# Substitutions in a nanobody against the protease Prp

The target was the ribosomal-processing cysteine protease Prp from Lapidilactobacillus.

Target sequence: MIQVVLHHEGDLTTPIDGYRIYGHANYAEKGQDIVCAAVSVLSVTITDELEAPIIESHSDNTLGVTQFKDCPENRVLINALEHGLRSIQRDYGGFIAVNDATGGW

Starting nanobody, numbered sequentially along the chain: QVQLVESGGGLVQAGGSLRLSCAASGSIRFLLIMGWYRQAPGKQRELVAAITLTGRTNYADSVKGRFTISRDNAKNTVYLQMNSLKPGDTAVYYCNLILLEDLDVDEYWGQGTQVTVSS

Computed backbone of the complex, before any changes:
């Protein structure tokens, strides 16, 4: 199951200021998993366009993205990321979980 | 597999310049980011500079305006131009890259190159 953590600066009404993505959907075999492919392309495309992100790999095969600039361009990109991930969760709910976090990760 | 080879480190006097190079070889697909980290004795490894596939850059506050990261896509090589060097820049500098294929995160590190800035 793909795990997505969307981190908020304050409470859940504040902007997303970071995200972590890890795990695999196990919808199909590697190279044929349309759920993994959709999440991967969306994540890479948005991450690559962010202004001034910190991009890290964590120990659990986790992509972490934080500390990107608070600007209108990044807010649009982050909104698109969130909406895309939640849309995938709606249609593939057994294969991806999108969760919100505040404070610690 | 990917191999990273750093070069360009050495001893330099304060106010001087060095240019670090990191050549990536092997199966380079789905590149997300390349960058430089450094570690001084007794300190944690810290990000110095990073550059994404599309050329977006990020710098540690301590090096902004002095260091410039750049990339040669044809050679899979990343460079760190270090100007106005200070004794506090003394560290082992490590090249890093992250690949992301279908949520498989692959991270690679170089062996490190020593930079020593004398006062």
């Amino acid at each position: 199951m793909i795990q997505v953590v969307l981190h908020h600066e304050g409470d859940l009404t504040t902007p997303i200021d970071g995200y972590r993505i890890y795990g695999h959907a196990n919808y199909a075999e590697k190279g044929q998993d349309i759920v993994c492919a959709a999440v991967s392309v969306l994540s890479v495309t948005i991450t690559d366009e962010l202004e001034a992100p910190i991009i890290e790999s964590h120990s659990d095969n986790t992509l972490g993205v934080t500390q990107f600039k608070d600007c209108p361009e990044n807010r649009v990109l982050i909104n698109a990321l969130e909406h895309g991930l939640r849309s995938i969760q709606r249609d593939y709910g057994g294969f991806i979980a999108v969760n919100d976090a505040t404070g610690g990760w | 597999q990917v191999q990273l080879v750093e070069s360009g480190g050495g001893l330099v006097q304060a106010g001087g310049s060095l240019r670090l190079s990191c050549a990536a070889s092997g199966s380079i697909r789905f590149l997300l980011i390349m960058g430089w980290y450094r570690q001084a004795p007794g300190k944690q490894r810290e990000l110095v500079a990073a550059i994404t596939l599309t050329g977006r850059t990020n710098y540690a506050d301590s090096v902004k305006g002095r260091f410039t990261i750049s990339r040669d896509n044809a050679k899979n090589t990343v460079y760190l131009q270090m100007n106005s060097l200070k004794p506090g820049d003394t560290a082992v500098y490590y090249c890093n890259l992250i690949l992301l294929e279908d949520l498989d995160v692959d991270e690679y590190w170089g062996q490190g190159t020593q930079v020593t800035v004398s006062s």

All structures and changes in binding described here were predicted by computation, and none was measured.

## Trial 1: L53Y and L100G

In the binder's CDR2, Leu53 hydrogen-bonded through its backbone to target Asp48, while Leu100 in CDR3 lay against target Val44. Variant L53Y/L100G was predicted to behave as a severely compromised binder, and the starting design was kept.

No reliable binding arrangement emerged. Glycine may have uncovered Val44 and loosened the loop, or tyrosine may have crowded CDR2.

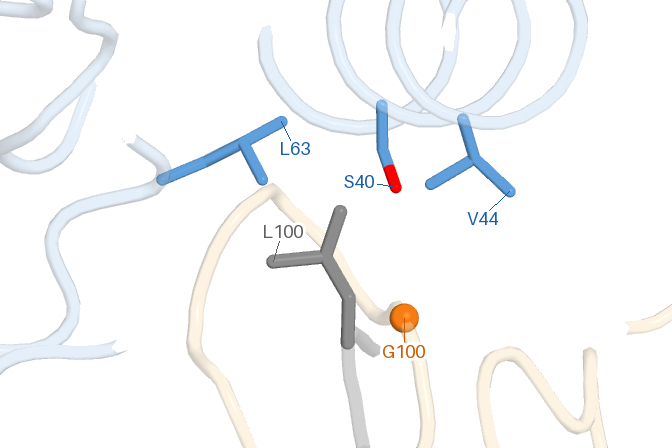
L100G, with the old side chain in gray, the new residue in orange and target Ser40, Val44 and Leu63 in blue. The close-ups each come from a single predicted structure, whose polar contacts are dashed; the text counts only contacts that most of the models share.

## Trial 2: R56H and L103F

Binder Arg56 in CDR2 formed salt bridges with target Glu49 and Glu51, and Leu103 in CDR3 nestled among target Ile2, Ile21, Val39 and Ser40. With R56H and L103F, modelled binding appeared essentially unaffected, and neither was retained.

His56 touched Glu49 but formed no salt bridges. Phe103 reached additional target residues, including Tyr22, Cys36 and Leu63, while binder Asp104 lost its hydrogen bond to target His24. Broader packing may have offset the polar losses.

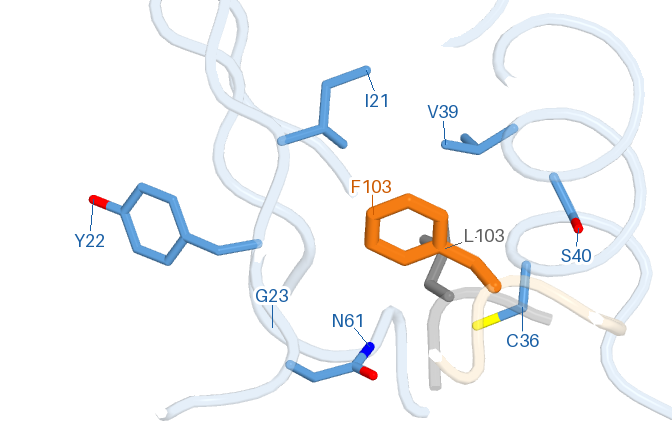
L103F among target Ile21, Tyr22, Cys36, Val39 and Ser40.

## Trial 3: T54Y and L100H

Binder Thr54 in CDR2 hydrogen-bonded to both the side chain and backbone of target Asp48, and Leu100 covered target Val44. For T54Y/L100H, predicted affinity decreased sharply relative to the starting design, which remained the best so far.

The complex could not be modelled with confidence. Tyrosine probably could not reproduce threonine's close hydrogen bonds, although histidine might also have fitted poorly.

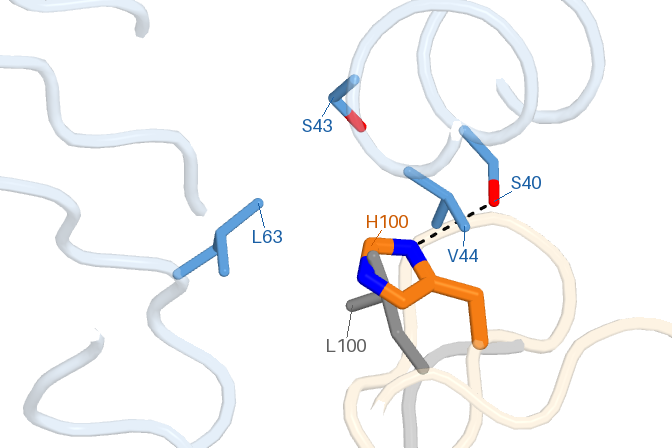
L100H beside target Ser40, Ser43, Val44 and Leu63.

## Trial 4: L32T and L103W

Binder Leu32 in CDR1 rested on target Val44, Thr47 and Ile55, and Leu103 occupied the patch around target Ile21 and Val39. Together, L32T and L103W greatly lowered the computed affinity and were discarded.

The binder's position became uncertain. Threonine may have been too short and polar for its surface, or tryptophan too large for a site that had accommodated phenylalanine.

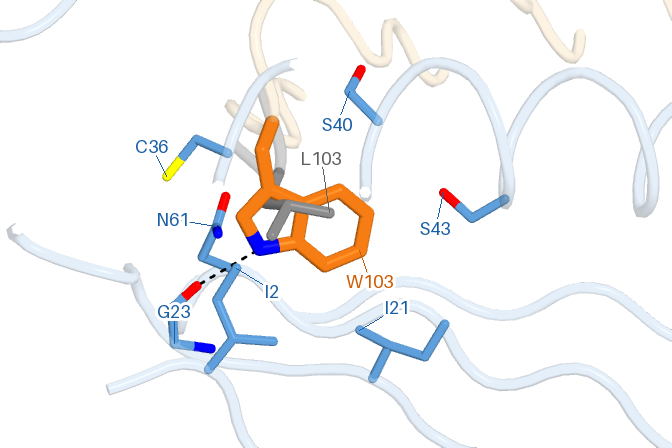
L103W near target Ile2, Ile21, Cys36 and Ser40.

## Trial 5: L53Y and V105Q

Binder Leu53 made its backbone bond to target Asp48. Val105 in CDR3 contacted target Ser57, Asn61 and Leu63, also bonding to Asn61 through its backbone. The L53Y/V105Q variant's affinity was estimated to be far below that of the starting design, which stayed in place.

No dependable contacts could be assigned. A second failure involving L53Y cast suspicion on tyrosine, but glutamine could equally have disrupted valine's compact packing.

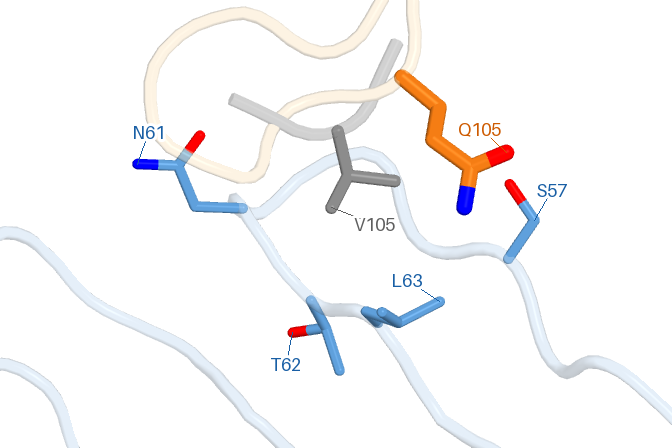
V105Q beside target Ser57, Asn61, Thr62 and Leu63.

## Trial 6: I33V and T52W

Binder Ile33 in CDR1 touched target Ile55, and Thr52 in CDR2 hydrogen-bonded to target Asp48. The prediction for I33V/T52W was strongly impaired binding, so the pair was dropped.

There was no trustworthy structure to inspect. Tryptophan may have obstructed the approach to Asp48, while the shorter valine may have weakened contact with Ile55.

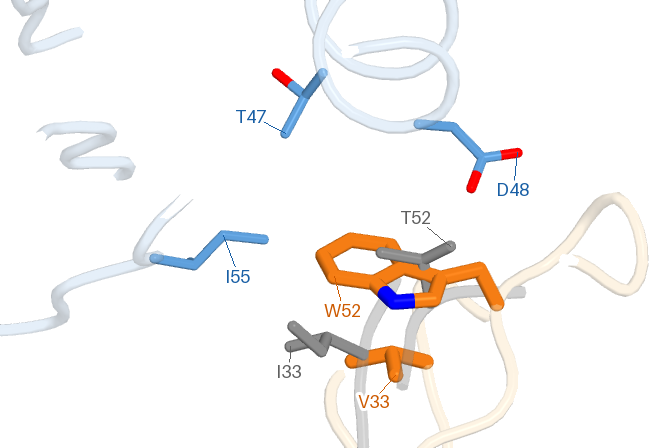
T52W and I33V with target Thr47, Asp48 and Ile55.

## Trial 7: I33G and D104T

Binder Ile33 lay against target Ile55, while Asp104 in CDR3 hydrogen-bonded to target His24 and paired with Lys30. Variant I33G/D104T behaved in the calculation as a much poorer binder than the starting design and was set aside.

Its placement was unresolved. Removing a hydrophobic side chain and the charge needed for a salt bridge offered two plausible causes.

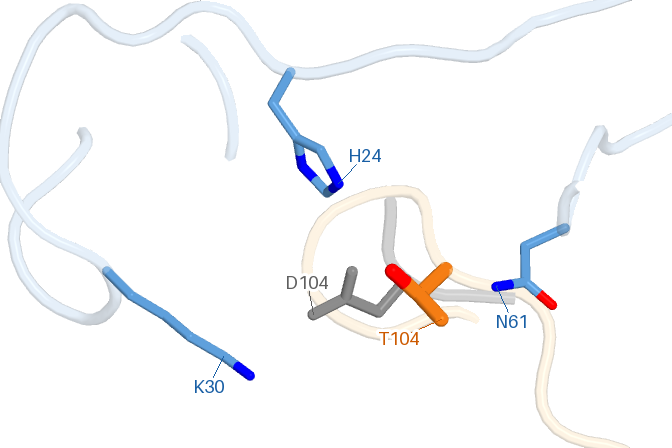
D104T near target His24, Lys30 and Asn61.

## Trial 8: I98Q and D102Y

In the binder's CDR3, Ile98 contacted target Glu56, and the Asp102 backbone bonded to target Ser40. In the presence of I98Q and D102Y, predicted binding appeared greatly diminished, leaving the starting design ahead.

No convincing complex was obtained, and the original contacts did not explain so large a loss. The bulky tyrosine may have distorted the loop.

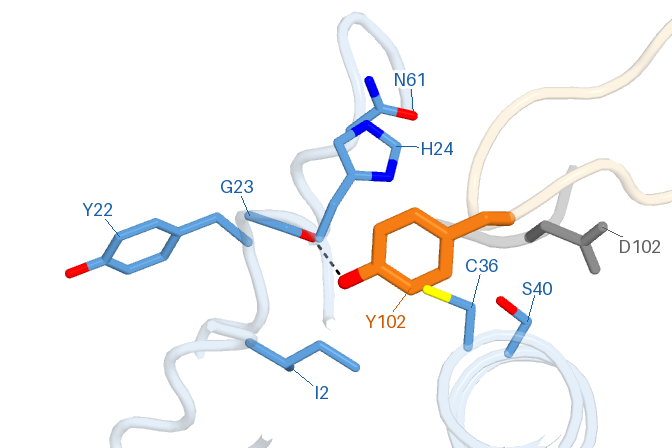
D102Y among target Tyr22, His24, Cys36 and Ser40.

## Trial 9: L53N and T54S

Binder Leu53 and Thr54 both hydrogen-bonded to target Asp48, and Thr54 also pressed against it. For L53N/T54S, predicted affinity increased relative to the starting design, making this the best design so far.

Asn53 kept the backbone bond. Ser54 gave up threonine's packing but preserved its hydrogen bonds and added one from its own backbone. Binder Leu103 also gained a backbone bond to target Ser40. Small polar residues plausibly let CDR2 settle around the Asp48 carboxylate, though neither substitution could be credited alone.

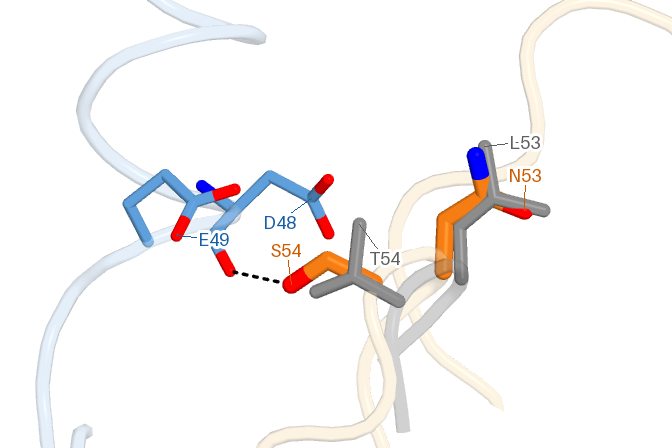
T54S and L53N beside target Asp48 and Glu49.

## Trial 10: N53S and S54D

The binder's newly installed Asn53 and Ser54 both hydrogen-bonded to target Asp48. Introducing N53S and S54D lowered the expected affinity drastically, so Asn53 and Ser54 stayed.

The binder could no longer be placed reliably. Repulsion between the new aspartate and target Asp48 and Glu49 was a likely cause, although N53S may have contributed.

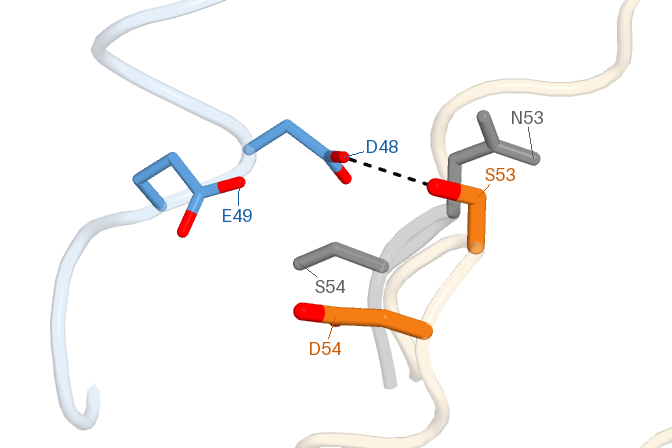
S54D and N53S beside target Asp48 and Glu49.

## Trial 11: D102E and L103I

In the best design so far, the Asp102 backbone bonded to target His24 and Ser40. Binder Leu103 touched target Ile2, Val39 and Ser40, with backbone bonds to Ser40 and Asn61. The D102E/L103I variant's affinity was estimated to be lower, and it was not carried forward.

Glu102 reached target Gly31 and Cys36 but lost His24. Ile103 retained the packing without either backbone bond, and binder Val105 lost its bond to Asn61. Even these conservative substitutions apparently disturbed the loop's backbone alignment.

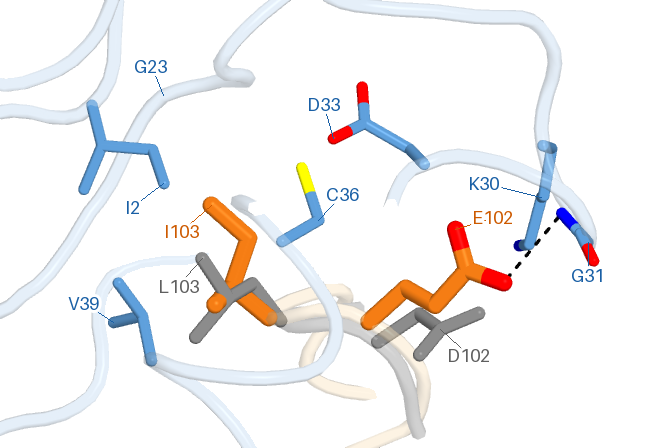
L103I and D102E among target Ile2, Gly31, Cys36 and Val39.

## Trial 12: R56K and L100E

Binder Arg56 paired with target Glu49 and Glu51, and Leu100 rested on target Val44. The calculation for R56K/L100E indicated improved binding, and both joined L53N and T54S in the best design so far.

Lys56 still touched Glu49 but kept only the Glu51 salt bridge. Glu100 maintained contact with Val44 and added a hydrogen bond to target Ser40, while binder Leu103 traded its Ser40 bond for contact with target Cys36. Glutamate may have suited this mixed surface by offering both a nonpolar stem and a polar tip, but its effect was not isolated.

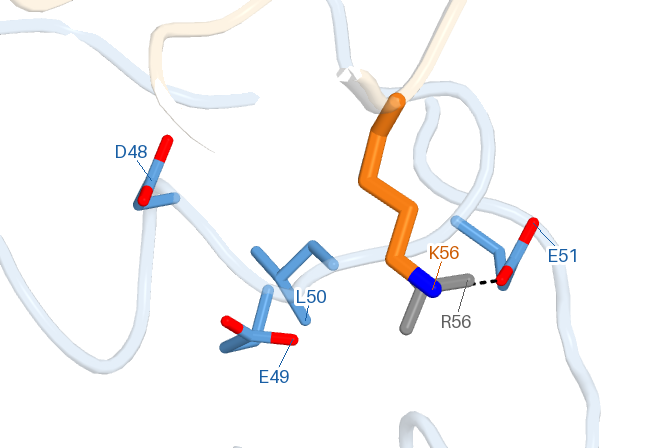
R56K with target Asp48, Glu49, Leu50 and Glu51.

## Trial 13: S54D and E107N

Binder Ser54 hydrogen-bonded to target Asp48, and Glu107 in CDR3 lay against target Ser57. Variant S54D/E107N was predicted to behave as a far weaker binder than the best design so far and was rejected.

The binder shifted. Asn107 bonded to target Ser57 and the Thr62 backbone, but Asp54 had no stable partner, and binder Thr52 lost its bonds to Asp48. This second large loss involving S54D supported the inference of charge repulsion.

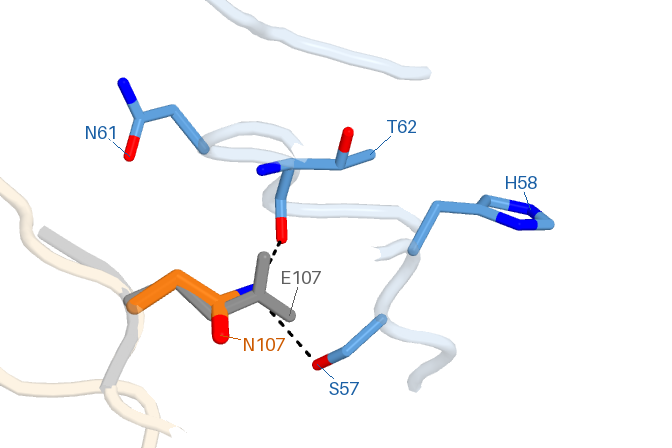
E107N near target Ser57, Asn61 and Thr62, with the previous binder superimposed on the new pose.

## Trial 14: E100V and D102L

Binder Glu100 contacted target Val44 and bonded to Ser40, which also engaged the binder's Asp102 backbone. With E100V and D102L, computed binding appeared about unchanged, and neither was adopted.

Val100 kept the Val44 contact without the hydrogen bond. Leu102 preserved the backbone bond and reached target Ala37, while binder Leu103 regained its Ser40 bond. Either these gains compensated, or the two carboxylates had contributed little.

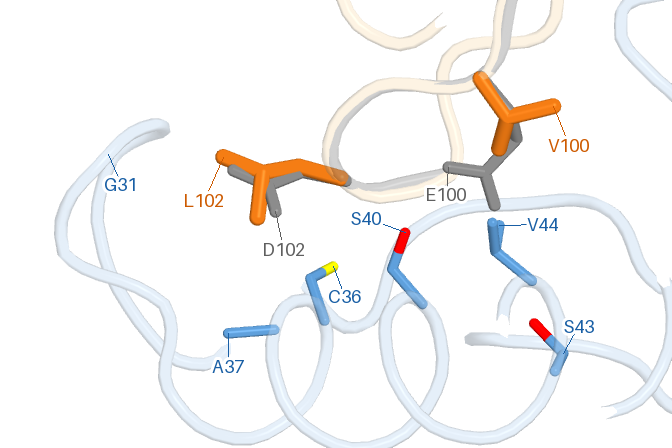
D102L and E100V along target Cys36, Ala37, Ser40 and Val44.

## Trial 15: T52L and D102L

Binder Thr52 bonded to the side chain and backbone of target Asp48, and the Asp102 backbone to target Ser40. For T52L/D102L, predicted affinity roughly matched that of the best design so far, which was retained.

Those hydrogen bonds disappeared, while Leu52 met target Pro53 and Leu102 met target Ala37. Nonpolar contact seemed to balance the lost polar interactions.

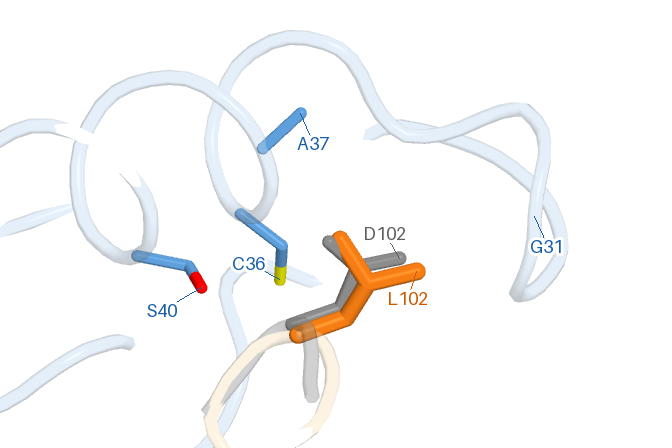
D102L near target Gly31, Cys36, Ala37 and Ser40.

## Trial 16: T52L and E107S

Binder Thr52 hydrogen-bonded to target Asp48, and Glu107 touched target Ser57. The prediction for T52L/E107S was improved binding over the best design so far, and both substitutions were kept.

The binder moved, with Leu52 settling against target Thr47, Pro53 and Ile55, and Ser107 only grazing target Asn61. Binder Phe30 and Leu32 gained contact with target Val44, although Leu32 left Ile55 and the binder's Ser54 side chain released Asp48. Because T52L had brought no net gain alongside D102L, its partner seemed to matter. The smaller Ser107 may have permitted the shift, or D102L may have masked a benefit.

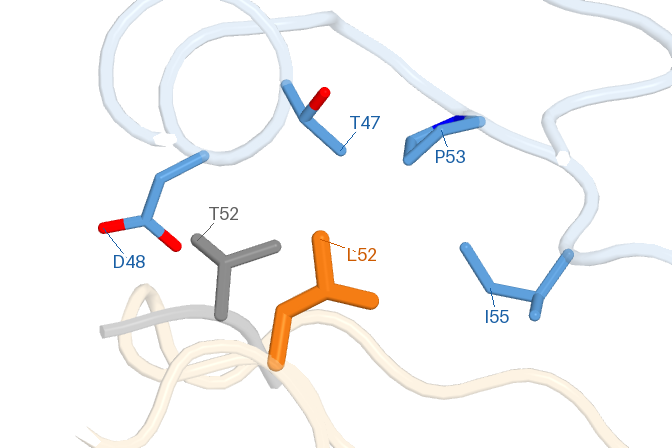
T52L among target Thr47, Asp48, Pro53 and Ile55.

## The design with T52L, L53N, T54S, R56K, L100E and E107S

The design from trial 16 was the best overall, with a confidently modelled interface and far better predicted binding than the starting nanobody.

Final sequence: QVQLVESGGGLVQAGGSLRLSCAASGSIRFLLIMGWYRQAPGKQRELVAAILNSGKTNYADSVKGRFTISRDNAKNTVYLQMNSLKPGDTAVYYCNLILEEDLDVDSYWGQGTQVTVSS

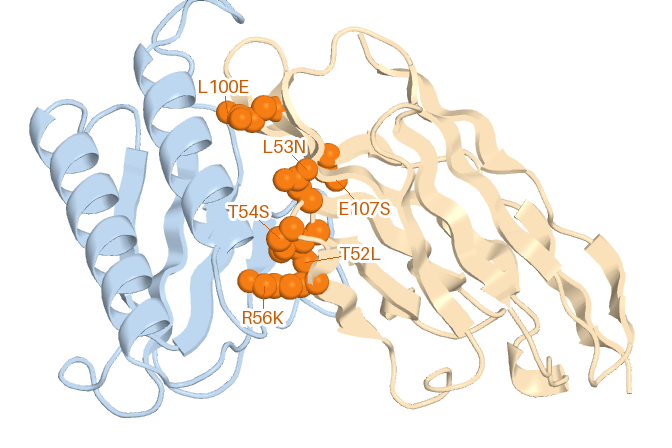
The final complex, with the target in pale blue, the binder in pale orange and the substituted side chains as orange spheres.

The predictions favored a binder that combined nonpolar cover of target Val44, Thr47, Pro53 and Ile55 with hydrogen bonds to target Asp48. Binder Phe30, Leu32, Ile33 and Leu52 supplied the cover, and the small, neutral Asn53 and Ser54 supplied the bonds. Nearby, a positive side chain at binder position 56 paired with target Glu51, and binder Asn58 bonded to the target backbone at Pro53 and Ile55.

In CDR3, position 100 accommodated leucine, valine or glutamate, all capable of packing against the target helix. In the final model, binder Leu103 and Val105 held target Ala37 and Ser40 through packing and backbone bonds. Acidic side chains suited the adjoining loop, where binder Glu101 and Asp106 paired with target Lys30, and Asp104 bonded to target His24.

The predictions disfavored aspartate at binder position 54, beside the target's acidic residues. They also went against variants with large aromatics at 52–54, glycine at 33 or 100, histidine at 100, tyrosine at 102, tryptophan at 103, or polar replacements at 32, 98 and 105, although each was tested only alongside a second substitution.